The starting design is an 87-residue helical minibinder that lies against its target, a lipoprotein, mainly through its second helix, with support from the preceding loop and the third helix.

Target sequence: MKLNKLTLAAFMLFTFTGCGGGGGIYPQPSDKYPFEAKMKALLGDNLKIVNSLRKAEVQISSFRFEKDPNKLKKVINQLEKDGWILKGHGQGVDTYCLGANNSINIVSPTAIGVYDYQGGKLNITDYNSDAISYSYNKWGEDLCE

Starting design: SVDVDEVRRIIKEAEKVIKALKEEEERQKEPLDQILFKTLGDIAKYLLRIAQEALAMYQRGEVSAEQLAQAAKNLQQRLNIAKEPLN

The binder's Leu36, Thr39 and Leu40 gather around Ile60 on a target strand. To one side, binder residues 28 to 35 meet the target loop from Lys121 to Thr125. To the other, the binder's Tyr46, Leu47 and Arg49 face the target's Trp139 and its acidic neighbours. All structures and outcomes here come from computation, not measurement. Each variant is made from the working design, the best so far, and compared with it.

What happens on changing Leu36 to Ile, Tyr46 to Met and Glu53 to Met? On the target, Leu36 touches Ser52 and Ile60, Tyr46 touches Leu3, Trp139 and Gly140, and Glu53 touches Leu8.

Result: Predicted affinity decreases sharply. Ile36 keeps both partners, but Met46 only grazes Trp139 and Gly140, Met53 has no lasting contact, and binder Arg49 loses its salt bridge to target Asp142. Losing the aromatic ring may matter, though no mutation is isolated.

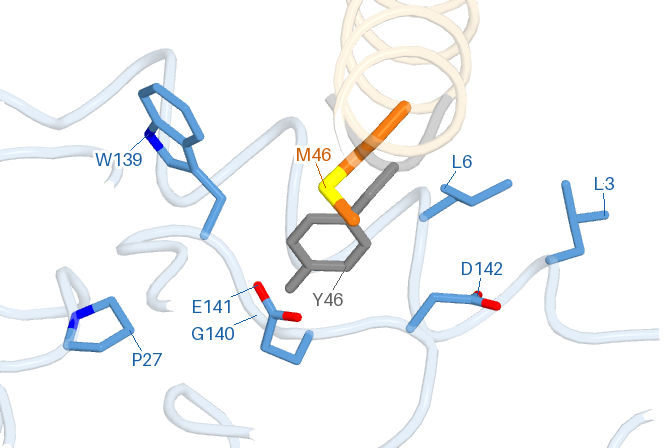
Tyr46 to Met near target Trp139 and Gly140, with the old side chain gray, the new one orange and target residues blue. Throughout, dashed lines are the polar contacts of just the one model drawn; a bond that most other predictions lack is treated as absent in the text.

How does a variant with Lys38 to Leu, Arg49 to Gln and Gln67 to Asn fare? Lys38 bonds with the target's Asp116 and Gln118, Arg49 pairs with its Asp142, and Gln67 rests on its Phe16.

Result: It is a much poorer predicted binder. The binder shifts, Leu38 meets target Leu122, Gln49 meets target Leu3, and Asn67 has no stable partner. Removing two positive charges that paired with aspartates is a plausible cause.

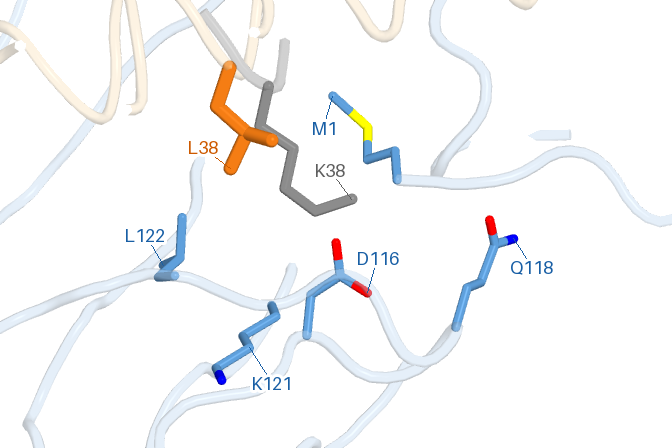
Lys38 to Leu beside target Asp116, Gln118 and Leu122.

What about Arg49 to Tyr alone, at the position that forms a salt bridge with target Asp142?

Result: Predicted affinity decreases. Tyr49 lies against target Met1 and Leu8, contacts that apparently cannot replace the charge pairing.

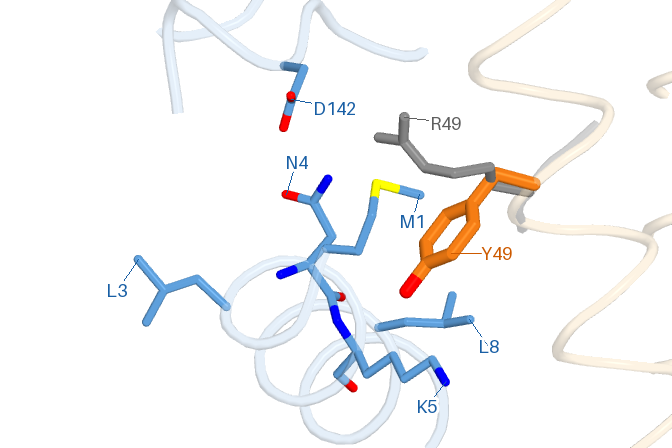
Arg49 to Tyr with target Met1, Leu8 and Asp142.

Binder Glu53 touches target Leu8. What does reversing its charge, Glu53 to Arg, do?

Result: Predicted affinity is about the same, and the mutation is not kept. Arg53 brushes target Glu145, and the binder moves, exchanging some contacts for others. This position seems to contribute little.

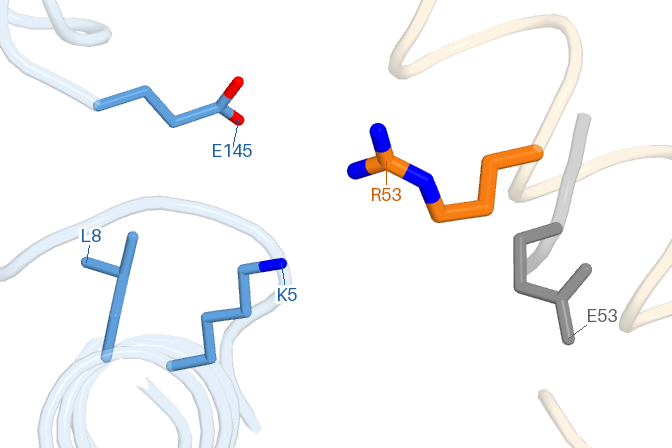
Glu53 to Arg near target Lys5, Leu8 and Glu145.

Binder Leu36 sits against target Ser52 and Ile60. What follows from Leu36 to Gln?

Result: A large decrease in predicted affinity. Gln36 keeps Ser52 but loses Ile60, and the binder is displaced. A polar amide is probably a poor cover for the hydrocarbon side chain of Ile60.

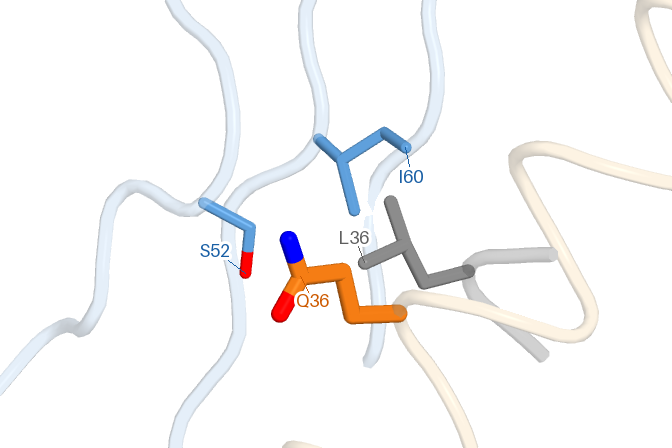
Leu36 to Gln beside target Ser52 and Ile60.

How do Ile43 to Val, Arg49 to Lys and Ile81 to Met act together? Their target partners are Asn137 for Ile43, Asp142 for Arg49, and Lys55, Val58 and Trp139 for Ile81.

Result: The variant is a comparable predicted binder, so the working design stands. Val43 keeps Asn137, Lys49 just reaches Asp142, and Met81 contacts target Glu57, Val58 and Trp139. Each mutation preserves charge or hydrophobic character, which may explain the tolerance.

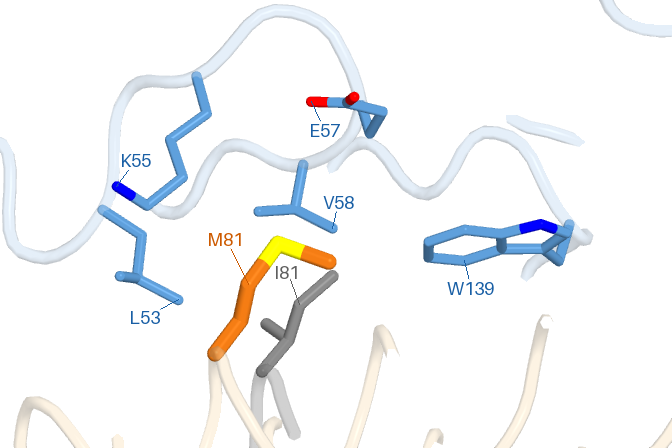
Ile81 to Met among target Lys55, Glu57, Val58 and Trp139.

What comes of Leu32 to Lys, Asp42 to Leu and Glu84 to Met? Leu32 nestles among target Ser62, Arg64, Ala131 and Ser133, Asp42 has no regular partner, and Glu84 pairs with target Lys55.

Result: This is a far poorer predicted binder. It cannot be placed reliably on the target, so its contacts are unknown. A lysine crowded against Arg64 could be responsible, as could removing the charge opposite Lys55.

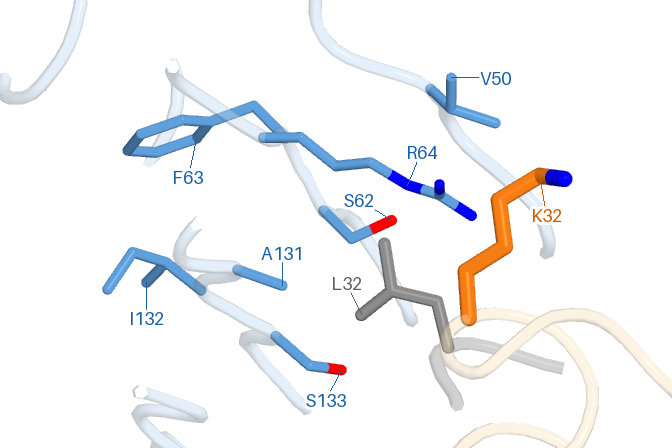
Leu32 to Lys, overlaid on the working design's pose, near target Ser62, Arg64, Ala131 and Ser133.

Binder Tyr46 contacts target Leu3, Trp139 and Gly140. How does Tyr46 to Arg compare?

Result: Predicted affinity hardly changes, and tyrosine stays. In a shifted pose, Arg46 lies along Trp139 and Gly140, hydrogen-bonds to their backbone, and forms salt bridges with target Asp142 and Glu145. These gains may merely offset losing the ring and stripping water from the charges.

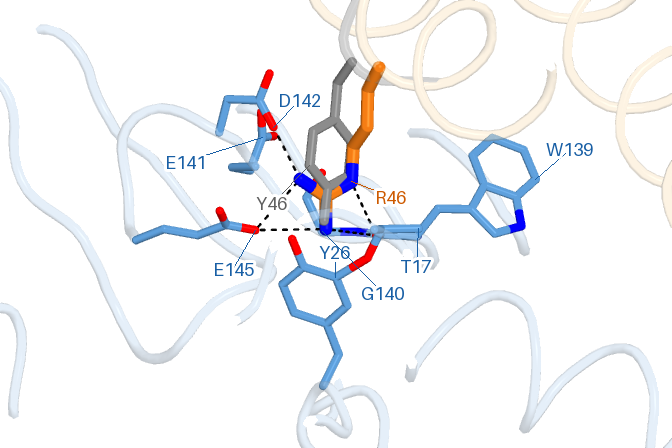
Tyr46 to Arg with target Trp139, Gly140, Asp142 and Glu145.

What is the effect of Gln67 to Tyr, where the glutamine rests on target Phe16?

Result: The variant is a poorer predicted binder. Tyr67 meets target Ile25 instead, and binder Ile81 loses target Lys55. The ring may nudge the third helix into a less favorable placement.

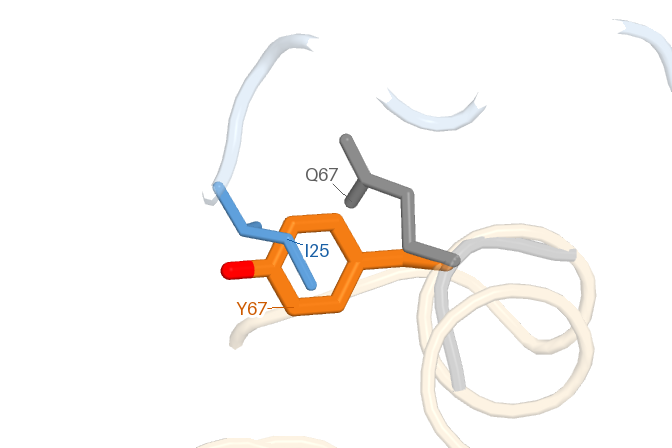
Gln67 to Tyr near target Ile25, with the old binder overlaid on the new pose.

What do Ile11 to Met, Glu13 to Asp and Leu36 to Phe produce? The first two positions, in the first helix, make no lasting target contact, while Leu36 touches target Ser52 and Ile60.

Result: Predicted affinity increases, and all three mutations enter the working design. Phe36 keeps both partners, while Met11 and Asp13 stay off the interface. Binder Gln70 gains target Phe16, though binder Glu30 loses its salt bridge to target Arg64. Fuller coverage of Ile60 by the ring is a reasonable explanation, but its share cannot be separated from the other mutations.

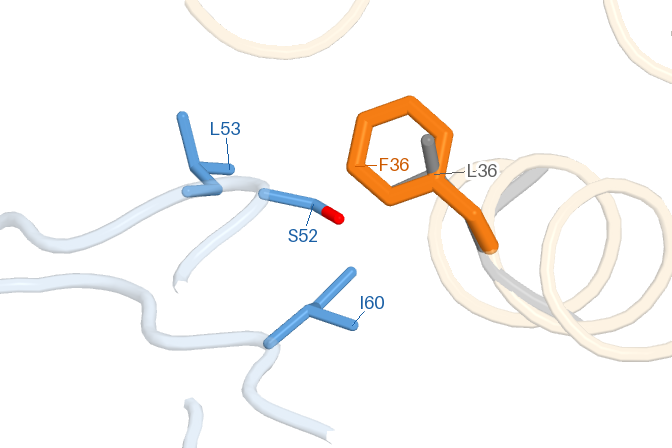
Leu36 to Phe beside target Ser52, Leu53 and Ile60.

How does this design respond to Gln28 to Ala, Gln34 to Tyr and Phe36 to Ala? Gln28 bonds through its backbone to target Asn123, Gln34 bonds to the backbone of target Lys121 and Asn123, and Phe36 covers target Ser52 and Ile60.

Result: Predicted affinity decreases greatly, and the pose changes. Ala28 retains its backbone bond, Tyr34 trades the glutamine's bonds for one to target Asp116, and Ala36 scarcely reaches its partners. Both uncovering Ile60 and loosening the hold on the loop could contribute.

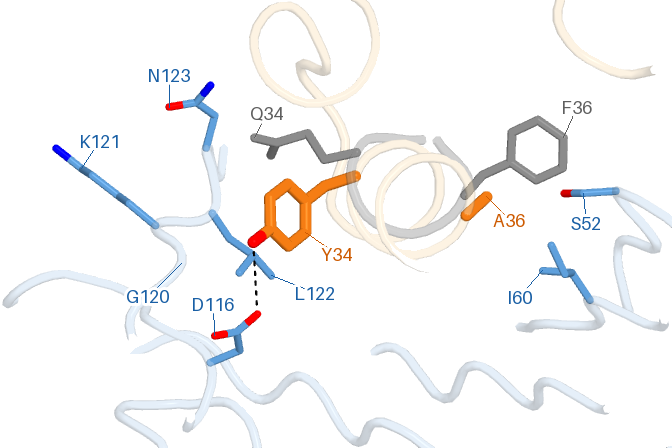
Gln34 to Tyr and Phe36 to Ala with target Ser52, Ile60, Asp116, Lys121 and Asn123.

Binder Gln77 only grazes target Trp139. What does Gln77 to Asn do?

Result: It gives a poorer predicted binder. The shorter Asn77 has no stable contact, the binder moves, and its Ile81 loses target Val58. So faint an original contact does not readily explain the decrease.

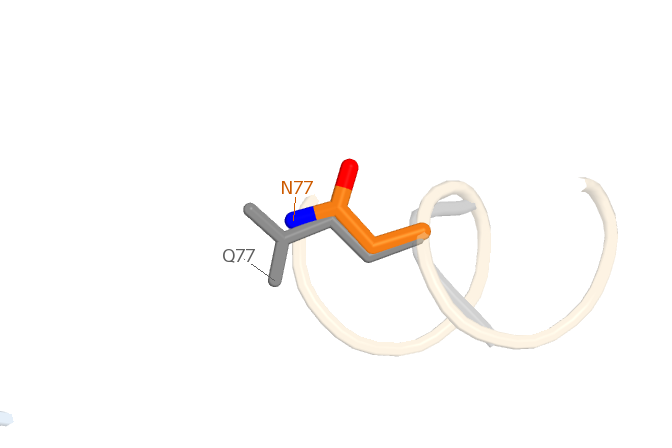
Gln77 to Asn, with the old binder overlaid on the new pose.

What about Glu30 to Gln, Phe36 to Val and Gln77 to Phe? On the target, Glu30 hydrogen-bonds to Thr125, Phe36 covers Ser52 and Ile60, and Gln77 brushes Trp139.

Result: The variant is a much poorer predicted binder, with an altered pose. Gln30 loses Thr125, Val36 keeps both partners, and Phe77 meets target Glu57 and Trp139. A small, branched residue at 36 may fit badly, although the other mutations cloud that reading.

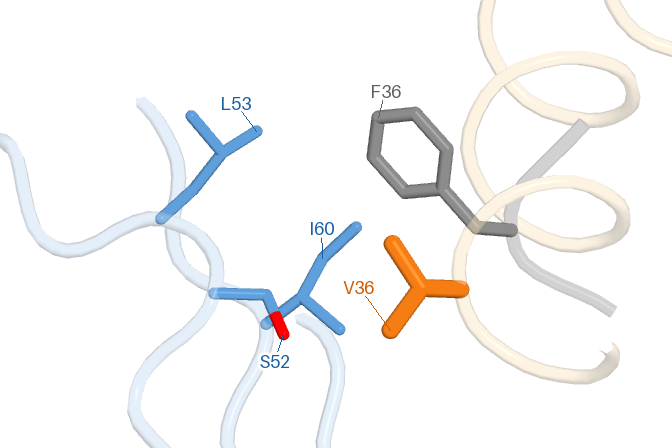
Phe36 to Val beside target Ser52, Leu53 and Ile60.

Binder Pro31 lies against target Leu122 and Ile124. How does Pro31 to Ser fare?

Result: Predicted affinity is essentially unchanged, and proline stays. As the binder resettles, Ser31 keeps Leu122 and bonds backbone to backbone with target Asn123, while binder Glu30 loses its bond to target Thr125. Gain and loss appear to cancel.

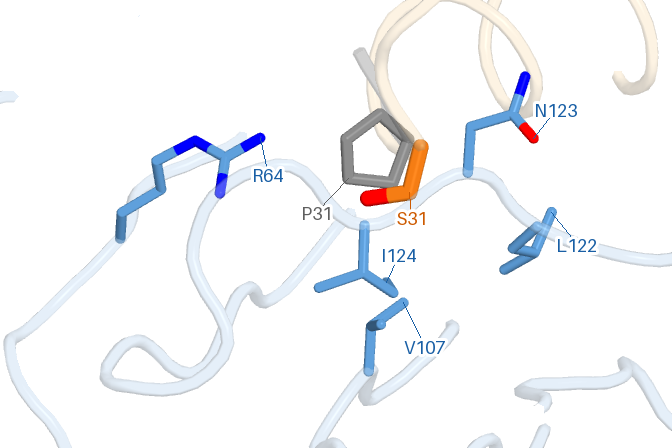
Pro31 to Ser near target Leu122, Asn123 and Ile124.

Binder Arg78 lies against target Trp139. What follows from Arg78 to Ser?

Result: Predicted affinity increases greatly, and this becomes the working design. Ser78 still touches Trp139. Binder Ile43 gains target Val58, binder Arg49 adds a salt bridge to target Glu145, and binder Glu30 regains target Arg64. Removing a long side chain probably lets the helices settle more closely around the tryptophan.

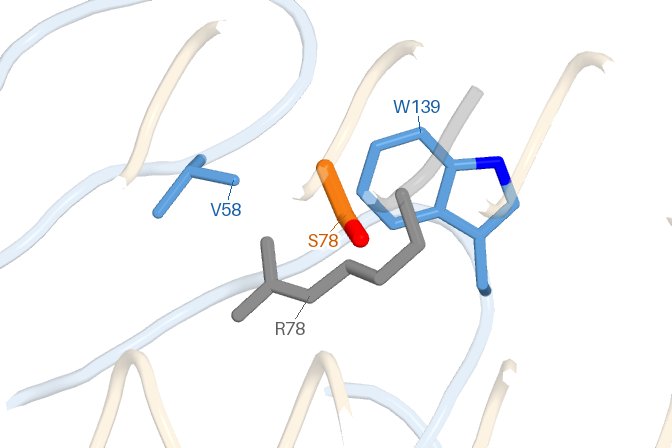
Arg78 to Ser with target Val58 and Trp139.

Binder Gln70 now has no regular target partner. What does Gln70 to Asn change?

Result: Predicted affinity stays about level, and the mutation is not kept. Asn70 skims target Gly23 and Tyr26, while binder Ile81 loses target Val58. Either amide seems acceptable at this edge.

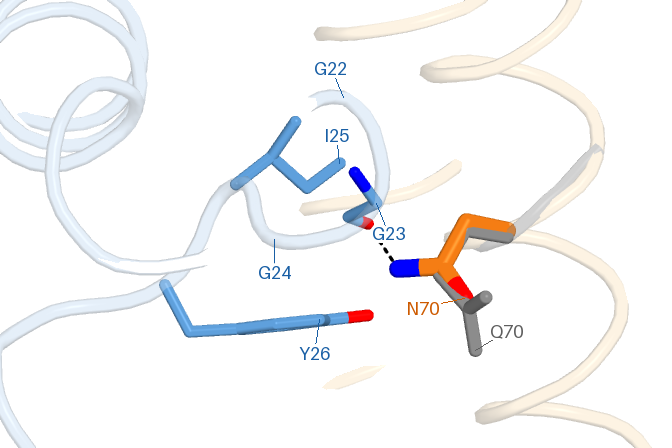
Gln70 to Asn near target Gly23 and Tyr26.

The best design overall carries Ile11 to Met, Glu13 to Asp, Leu36 to Phe and Arg78 to Ser. It is a far better predicted binder than the start, with a confidently modelled interface.

Final design: SVDVDEVRRIMKDAEKVIKALKEEEERQKEPLDQIFFKTLGDIAKYLLRIAQEALAMYQRGEVSAEQLAQAAKNLQQSLNIAKEPLN

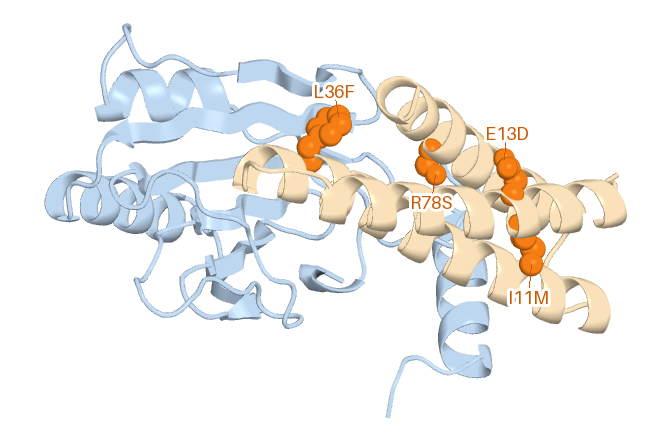
The final complex, with the target pale blue, the binder pale orange and side chains that differ from the start as orange spheres.

The predictions favor a hydrophobic centre over target Ile60, formed by binder Phe36 with Thr39 and Leu40. Around target Trp139 they favor a small residue at binder position 78, with binder Ile43, Tyr46, Leu47, Asn74 and Gln77 completing the enclosure. Arginine is also tolerated at 46, and a positive side chain at 49 suits the target's Asp142 and Glu145.

The best design also keeps the binder's hydrophobic Leu32, hydrogen-bonding Gln34 and charged Lys38 and Glu84, though these are tested only in combination. The predictions argue against glutamine at binder position 36, and less directly against small or beta-branched residues there. They also disfavor tyrosine at 49 or 67 and shortening Gln77 to Asn.